Tuning a nanobody against a fungal ankyrin repeat protein

The target is an ankyrin repeat protein from Sordariomyceta, a group of fungi, and the sequence used here may be just one domain of it. The site is a helical surface where acidic side chains mingle with tyrosines and aliphatic residues. The binder is a nanobody (VHH) of 118 residues. Nothing here has been tested at the bench: every structure and every effect on binding is computed.

Target sequence: MADLRNGPEQDQEHEGAKPSELIIEACRRNNTELLNSVIEECSSPEAAAKLLNEARSVLGNYAYHEAAANGHYEIIDLLLDQEGFECDPINKREGDTPLHSAVRWVNEQGSENQEYGISLIDMMLEAGSDPKIRNKAKLKAADLVNPRNTELRDLIQKAEYVLQNQGDFIDAEEEEDEGPTGSNSDSDFDEEPTNGKKR

Starting nanobody: QVQLQESGGGLVQAGGSLRLSCAASGTILSSNTNGWYRQAPGKERELVAGILIGGTTKYADSVKSRFTISRDNAKNTVYLQMNSLKPEDTAVYYCAAFDPRNGGTYYWGQGTQVTVSS

Predicted structure:
């Protein structure tokens, strides 16, 4: 008979027009071409960032969680290149940031993927992931690290330390290496190089 | 294609110092992790020092506090300062870059011999 009933499917149009679902799929599969095509269809960088930040799976994971939970370096790199992309969305089930999800992925890898996993976590930290955020279990990303992976734990903990000492750019520590004159050594207590405290 | 060239190796007495350099020719790999590895005869190649894209450094326990890795992105060069050298540091030292894209690829230099005499 006529397939008038098929009119509603107009089908590939309204189905293919669900960019959020395509974003989640691209992040799961490391499909950078698909992700780029969705971004290029956006009317502006702000529209792209909004779409990327709002896309969620049915389980309540954001795009970044999906990419991180699968250890997809190339997709994460692409996401982080987008101006306005959020680094620390919180997923529904665990209260995890994407950094938590990435650590869980690294924990499942063998030693042959250690350098890759370290590179992945380092990229996320450099882009602004906050390693001090705690999930619903009150755990930071470093708390999830497999105890035998001391390199990964050290990397994340160094990033925590840097955040705690932010504003300590003035090398407040440096004059101290001598203080022979004590010339302005007052600051060598300097306003601030407190361990974990920002000025 | 990335080409890495080490220099600075040689013979030195125990307690002495050497500085290794690794220059990349042809391209700059500022978005890659860099490292120094070493291999003594009959042993597996081992990481000595690494520097991540963000500048964080890492070291083998056997060289902590004695060796320092650094990178000058403008010169596309990585350095290894080796102080307080011991005979057990004798090895061929290799510069490496690790690109995590496309499943991960290591790029290696040809190596430079470091010999520490007692």
């Amino acid at each position: 008979m006529a397939d008038l009933r098929n009119g509603p499917e107009q089908d590939q149009e309204h189905e293919g027009a669900k960019p959020s679902e395509l974003i989640i799929e691209a992040c799961r599969r490391n499909n950078t071409e698909l992700l780029n095509s969705v971004i290029e269809e956006c009317s502006s960088p702000e529209a792209a960032a909004k779409l990327l930040n709002e896309a969620r799976s049915v389980l309540g994971n954001y795009a970044y969680h999906e990419a991180a939970a699968n250890g997809h370096y190339e997709i994460i790199d692409l996401l982080l290149d987008q101006e306005g992309f959020e680094c620390d969305p919180i997923n529904k089930r665990e209260g995890d940031t994407p950094l938590h999800s990435a650590v869980r992925w690294v924990n499942e890898q063998g030693s042959e993927n250690q350098e890759y996993g370290i590179s992945l976590i380092d990229m996320m930290l450099e882009a602004g992931s906050d390693p001090k955020i705690r999930n619903k279990a009150k755990l930071k990303a470093a708390d999830l690290v497999n105890p035998r992976n001391t390199e990964l734990r050290d990397l994340i903990q160094k990033a925590e330390y840097v955040l705690q000492n932010q504003g300590d750019f003035i090398d407040a520590e440096e004059e101290e290496d001598e203080g022979p004159t004590g010339s302005n050594s007052d600051s060598d207590f300097d306003e601030e190089p407190t361990n974990g405290k920002k000025r | 294609q990335v080409q890495l060239q080490e220099s600075g190796g040689g013979l030195v007495q125990a307690g002495g110092s050497l500085r290794l350099s690794c220059a990349a020719s042809g391209t700059i790999l500022s978005s890659n992790t860099n490292g120094w590895y070493r291999q003594a005869p009959g042993k597996e190649r081992e990481l000595v020092a690494g520097i991540l894209i963000g500048g964080t450094t890492k070291y083998a326990d056997s060289v902590k506090s004695r060796f320092t890795i650094s990178r000058d992105n403008a010169k596309n060069t990585v350095y290894l300062q080796m102080n307080s050298l011991k005979p057990e540091d004798t090895a061929v030292y290799y510069c490496a870059a690790f690109d995590p894209r496309n499943g991960g690829t290591y790029y290696w230099g040809q190596g430079t011999q470091v010999t520490v005499s007692s």

Residues are numbered straight along each chain, with no antibody numbering scheme. The starting model binds through CDR2 and CDR3. In CDR2, L52 rests on the target's I118, D122 and L155, and T56 also touches L155. The backbone of G54 hydrogen bonds to the target's D122, while K58 forms salt bridges with its E115 and E151. In CDR3, F98, P100, R101 and Y106 spread over a patch made of the target's Y73, E74, E115, Y116 and S119, and N102 adds a backbone hydrogen bond to E74.

Each mutant carries one substitution and is compared with the parent sequence, meaning the best design up to that point.

With F98->L, the predicted interaction with the target suffers badly. In the parent sequence, this CDR3 phenylalanine lies against the target's E115 and Y116, whereas the leucine mutant has no binding pose that can be trusted. Leucine is hydrophobic too, but it is smaller and has no flat ring, so greasiness alone is probably not enough here.

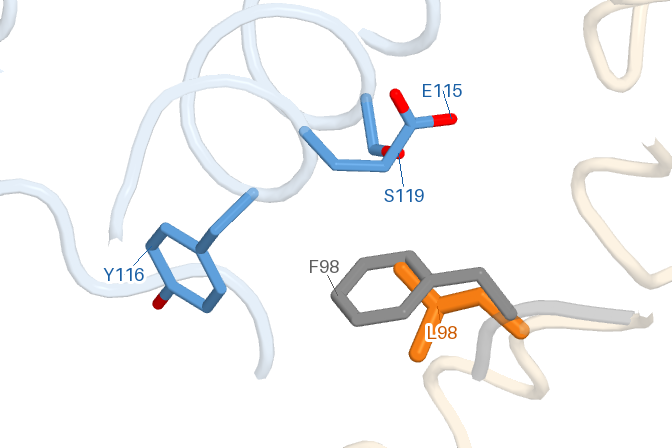
F98->L overlaid on the parent pose near the target's E115, Y116 and S119, with the old side chain gray, the new one orange and target residues blue. In every panel, a dashed line is a polar contact in that particular model; the text counts only contacts that most of the models share.

Next is F98->D, and the result is predicted to be a far looser binder than the parent sequence. The model cannot place this mutant reliably either. Aspartate gives up the ring that covers the target's E115 and Y116, and would bring a negative charge close to that glutamate. Repulsion may add to the loss, though the leucine mutant suggests that losing the ring is damaging enough.

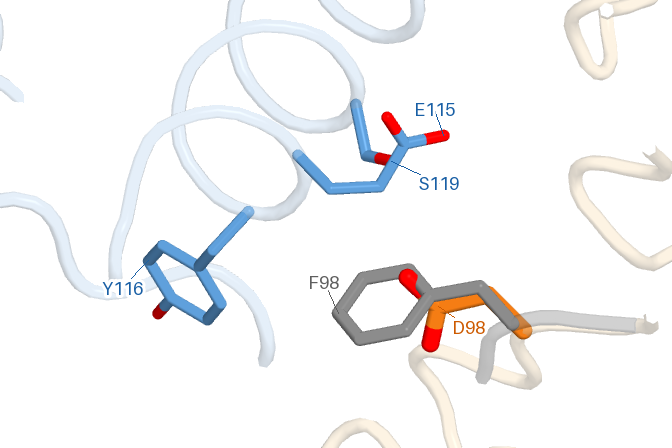
F98->D overlaid on the parent pose, with the target's E115, Y116 and S119.

Under Y106->Q, the interface is expected to become much weaker. This CDR3 tyrosine leans on the target's E115, and with glutamine in its place no convincing complex emerges. A glutamate is charged at its tip but has a short hydrocarbon stem that a ring can lie against. Slim, flexible glutamine is presumably a poor substitute for such a surface.

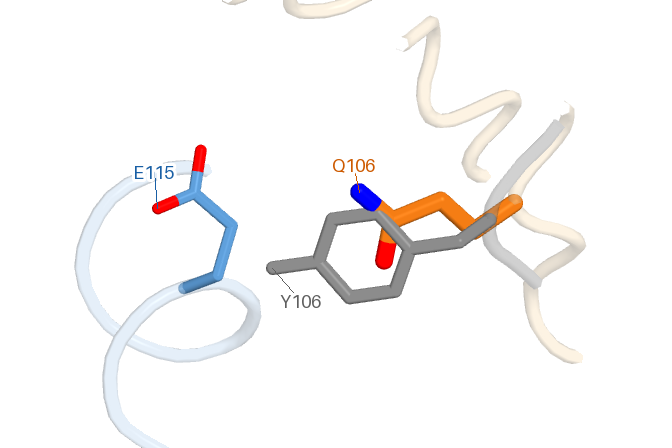
Y106->Q overlaid on the parent pose beside the target's E115.

Predicted binding strength for G54->Y is higher than for the parent sequence. The CDR2 glycine offers only its backbone hydrogen bond to the target's D122. The tyrosine trades that bond for contact with the target's M123 and E126, and the nanobody shifts on the site. Methionine is a good partner for aromatic rings, so the newly covered surface plausibly outweighs the lost bond, although the repositioning may contribute too. This mutant becomes the parent sequence.

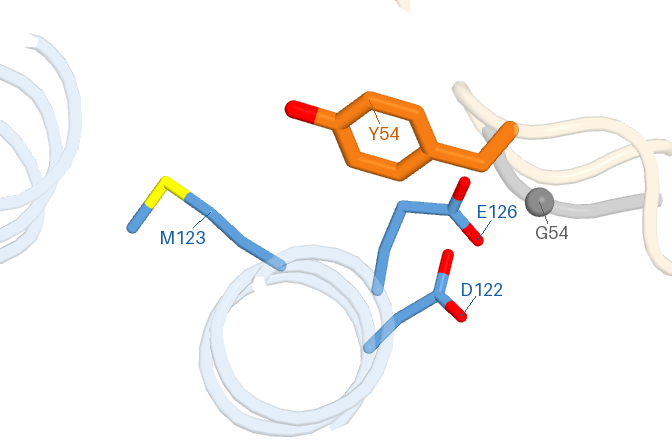
G54->Y with the target's D122, M123 and E126.

The Y106->W mutant shows better predicted binding. In the parent's new pose, the CDR3 tyrosine only grazes the target's E115. Tryptophan settles properly against that glutamate, and the pose adjusts again. Together with the glutamine result, this suggests that the position rewards a broad aromatic face, with the larger indole closing a gap that tyrosine leaves. W106 is carried forward alongside Y54.

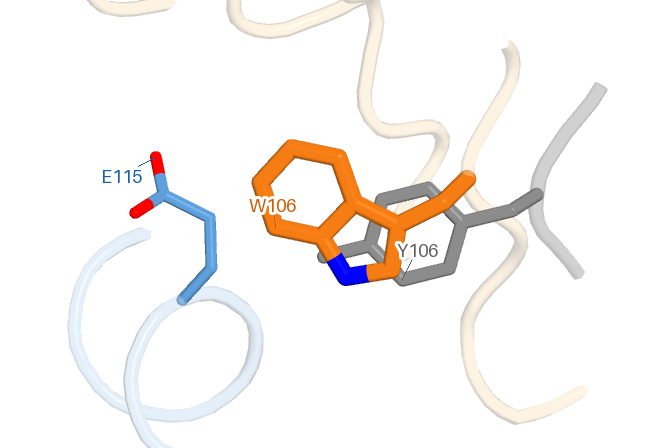
Y106->W beside the target's E115.

F98->D comes up again, now in the parent carrying Y54 and W106, and gives a large predicted loss of affinity. F98 still sits on the target's E115 and Y116 in this parent, and aspartate again leaves the nanobody without a dependable pose. The gains elsewhere apparently cannot make up for the missing ring.

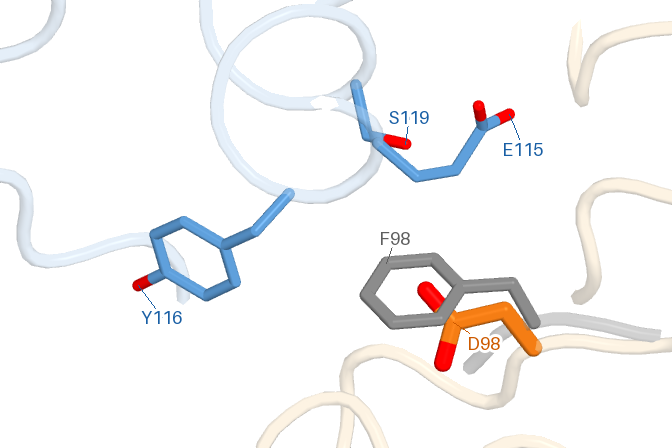
F98->D overlaid on the pose of the updated parent, near the target's E115, Y116 and S119.

With L52->F, the modelled interaction suffers heavily. The CDR2 leucine lies on the target's I118 and D122. Phenylalanine keeps I118 but leaves D122 for the target's E151, and as the nanobody moves, its Y54 picks up a backbone hydrogen bond to D122. These contacts do not by themselves explain so large a drop. One possibility is that the rigid ring is too bulky for the leucine's space and pushes the binder into a poorer fit. A new hydrogen bond, in any case, is no guarantee of a better design.

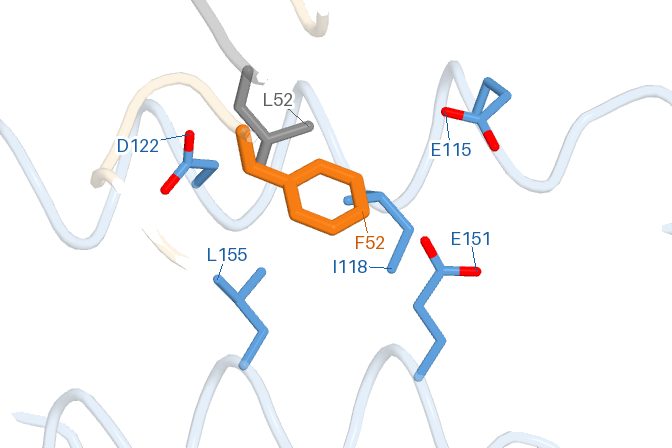
L52->F among the target's E115, I118, D122, E151 and L155.

The next substitution is G55->H, which yields a much looser predicted binder than the parent sequence. This CDR2 glycine has no consistent contact with the target, yet the histidine mutant cannot be placed with confidence. Lost contacts cannot account for that, so the cause may lie within the loop. Glycine can adopt backbone angles that strain other residues, and the turn beside Y54 may need them.

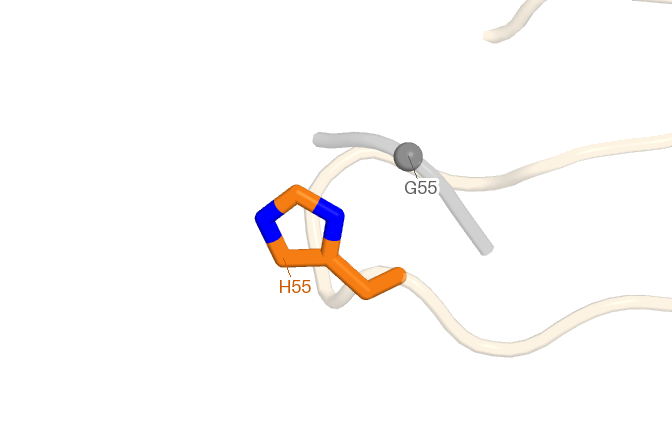
G55->H, with no target residue near enough to be drawn.

Under Y54->F, the computed interface becomes weaker. The CDR2 ring still covers the target's M123 and E126, and now touches D122 as well, so the contacts give no clear reason for the decline. The only chemical difference is the missing hydroxyl. That polar tip may suit the acidic surroundings of E126, although no specific hydrogen bond is seen for it. Y54 stays.

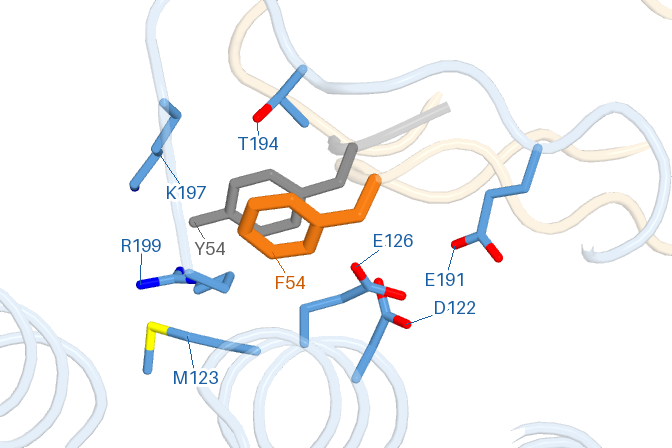
Y54->F with the target's D122, M123 and E126, along with its E191, T194, K197 and R199.

For G104->M, predicted binding strength is lower than for the parent sequence. The CDR3 glycine just brushes the target's Y116, while methionine makes real contact with it. That looks like a gain, and the contacts leave the result unexplained. Perhaps the loop pays more for giving up a glycine than it earns from the added packing.

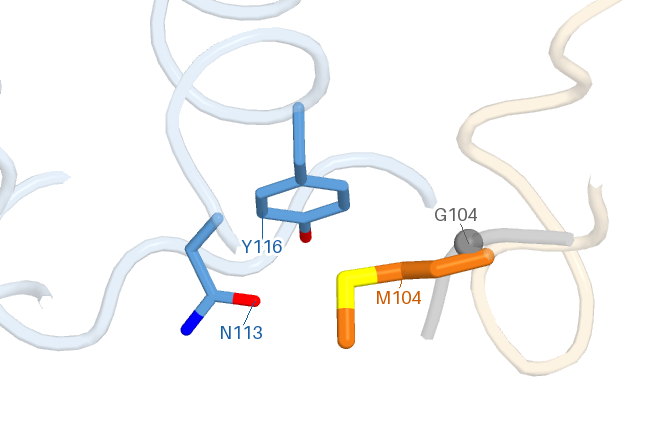
G104->M near the target's N113 and Y116.

The G55->K mutant shows far poorer predicted binding. A positive charge might seem attractive against such an acidic target, but the glycine it replaces in CDR2 makes no lasting contact, and the lysine mutant finds no credible pose. Lysine and histidine differ greatly in shape, which strengthens the suspicion that the loop needs glycine itself.

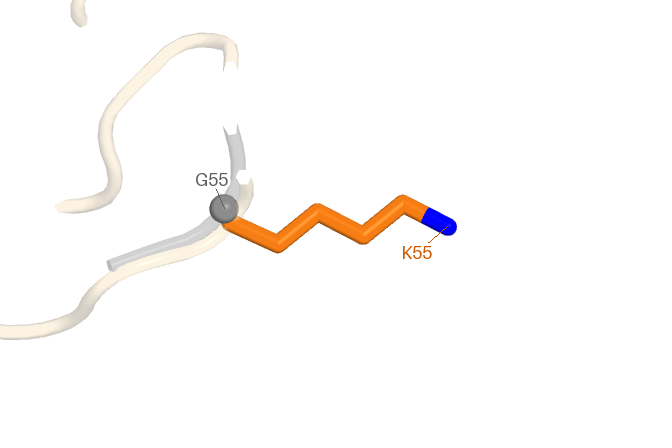
G55->K overlaid on the parent pose, with no target residue close enough to show.

P100->R brings a steep predicted loss of affinity. In the parent sequence, this CDR3 proline nestles against the target's Y73 and S119, and with arginine the model no longer settles on a binding mode. Proline supplies a compact nonpolar surface and also restrains the backbone. A long, charged, flexible side chain probably forfeits both advantages.

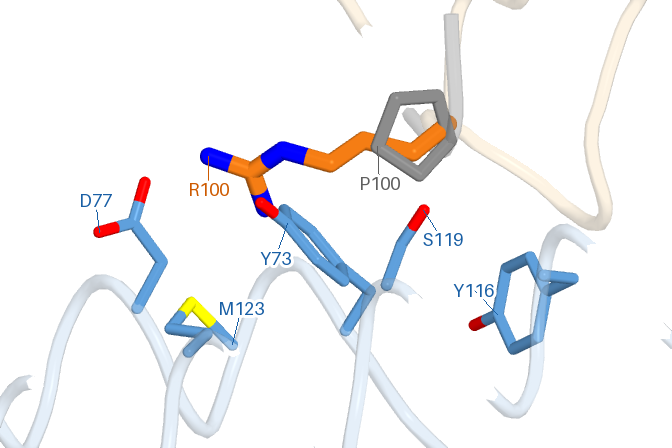
P100->R overlaid on the parent pose among the target's Y73, D77, Y116, S119 and M123.

With F98->W, the predicted interaction suffers severely. Tryptophan keeps the aromatic character of the CDR3 residue that meets the target's E115 and Y116, yet the pose becomes unreliable. Since smaller leucine, charged aspartate and larger tryptophan all fare badly, the likeliest reading is a space closely matched to the size and shape of phenylalanine.

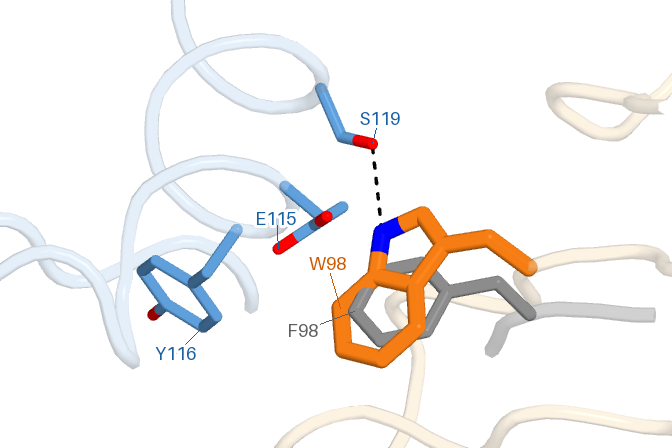
F98->W with the target's E115, Y116 and S119.

Then comes G55->L, modelled as a far looser binder than the parent sequence. Again the glycine has no regular contact to lose, and again the mutant lacks a trustworthy pose. Aromatic, charged and aliphatic replacements all give the same result, which points toward the geometry of CDR2 more than toward any one side chain's chemistry.

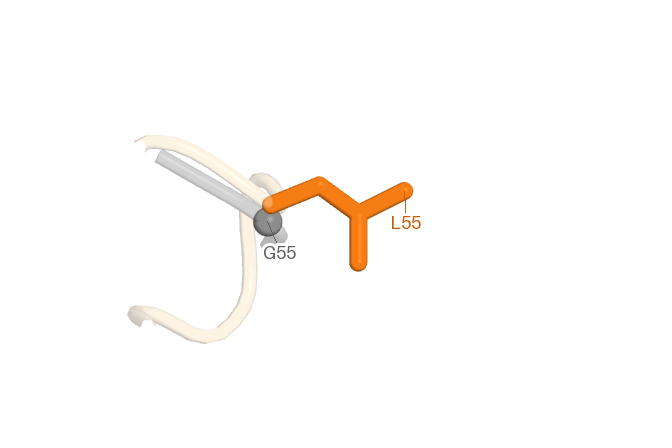
G55->L overlaid on the parent pose, with no target residue within drawing range.

Under K58->R, the interface is predicted to become stronger. The CDR2 lysine forms salt bridges with the target's E115 and E151 and also lies against E151. Arginine loses that packing but keeps the salt bridges. The gain may come from their geometry, since the wide, flat guanidinium group can donate hydrogen bonds in several directions and is well suited to spanning carboxylates. R58 joins the parent sequence.

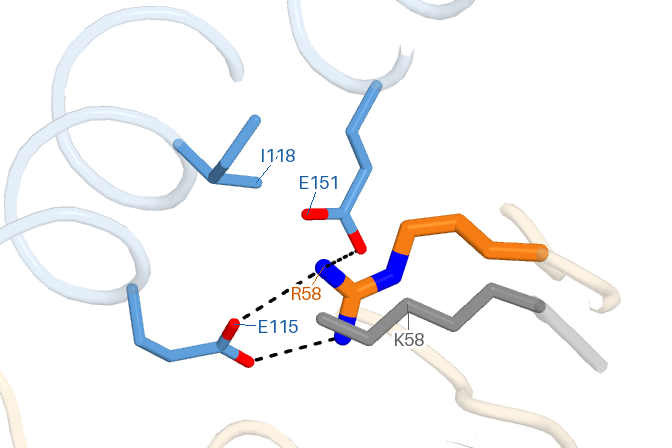
K58->R with the target's E115, I118 and E151.

Computed binding strength for P100->Y is far lower than for the parent sequence. The CDR3 proline's contact with the target's Y73 and S119 gives way to a complex too uncertain to interpret. Tyrosine could in principle stack with Y73, but like arginine it is much larger than proline and releases the backbone. Crowding or a change in loop shape could explain both results.

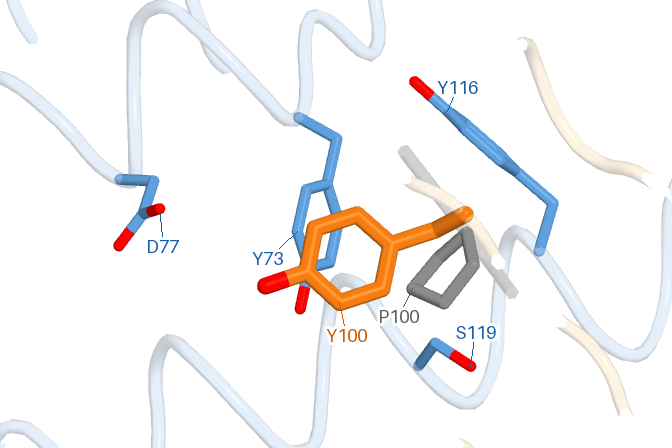
P100->Y overlaid on the parent pose near the target's Y73, D77, Y116 and S119.

The best design overall is G54->Y/K58->R/Y106->W, which is predicted to bind far better than the starting nanobody and has a confidently modelled interface.

Final nanobody: QVQLQESGGGLVQAGGSLRLSCAASGTILSSNTNGWYRQAPGKERELVAGILIYGTTRYADSVKSRFTISRDNAKNTVYLQMNSLKPEDTAVYYCAAFDPRNGGTWYWGQGTQVTVSS

Some unchanged residues also take on new roles in this model. The binder's T33, in CDR1, touches and hydrogen bonds to the target's E115, and its T57 makes a backbone hydrogen bond to the target's K158.

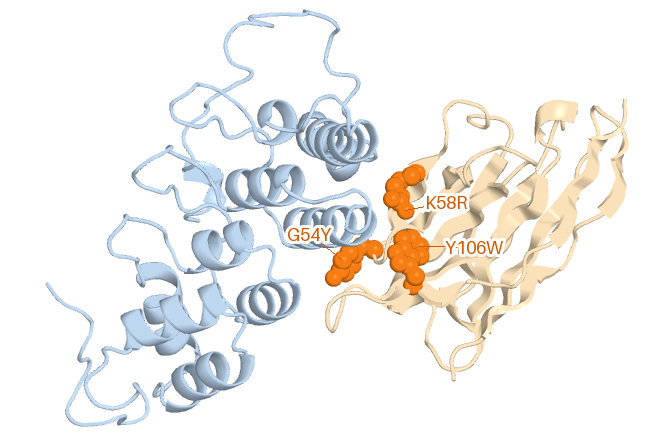
The whole final complex, with the target pale blue, the nanobody pale orange and the side chains that differ from the start as orange spheres.

So what does this target want from a binder? The predictions favor an interface built around its E115. That means phenylalanine at binder position 98 against E115 and Y116, a large aromatic at 106, with tryptophan the best of those tried, and arginine at 58 bridging E115 and E151. On either side, they favor compact proline at 100 against the target's Y73 and S119, leucine at 52 on its I118 and D122, and tyrosine, hydroxyl included, at 54 over its M123 and E126.

The predictions argue against resizing F98, adding bulk at L52 or P100, or trading the ring at 106 for a slim polar side chain. They also favor keeping the binder's G55 and, less emphatically, G104, even though neither does much at the interface. Extra contact appears to help here only when the loops can accommodate it.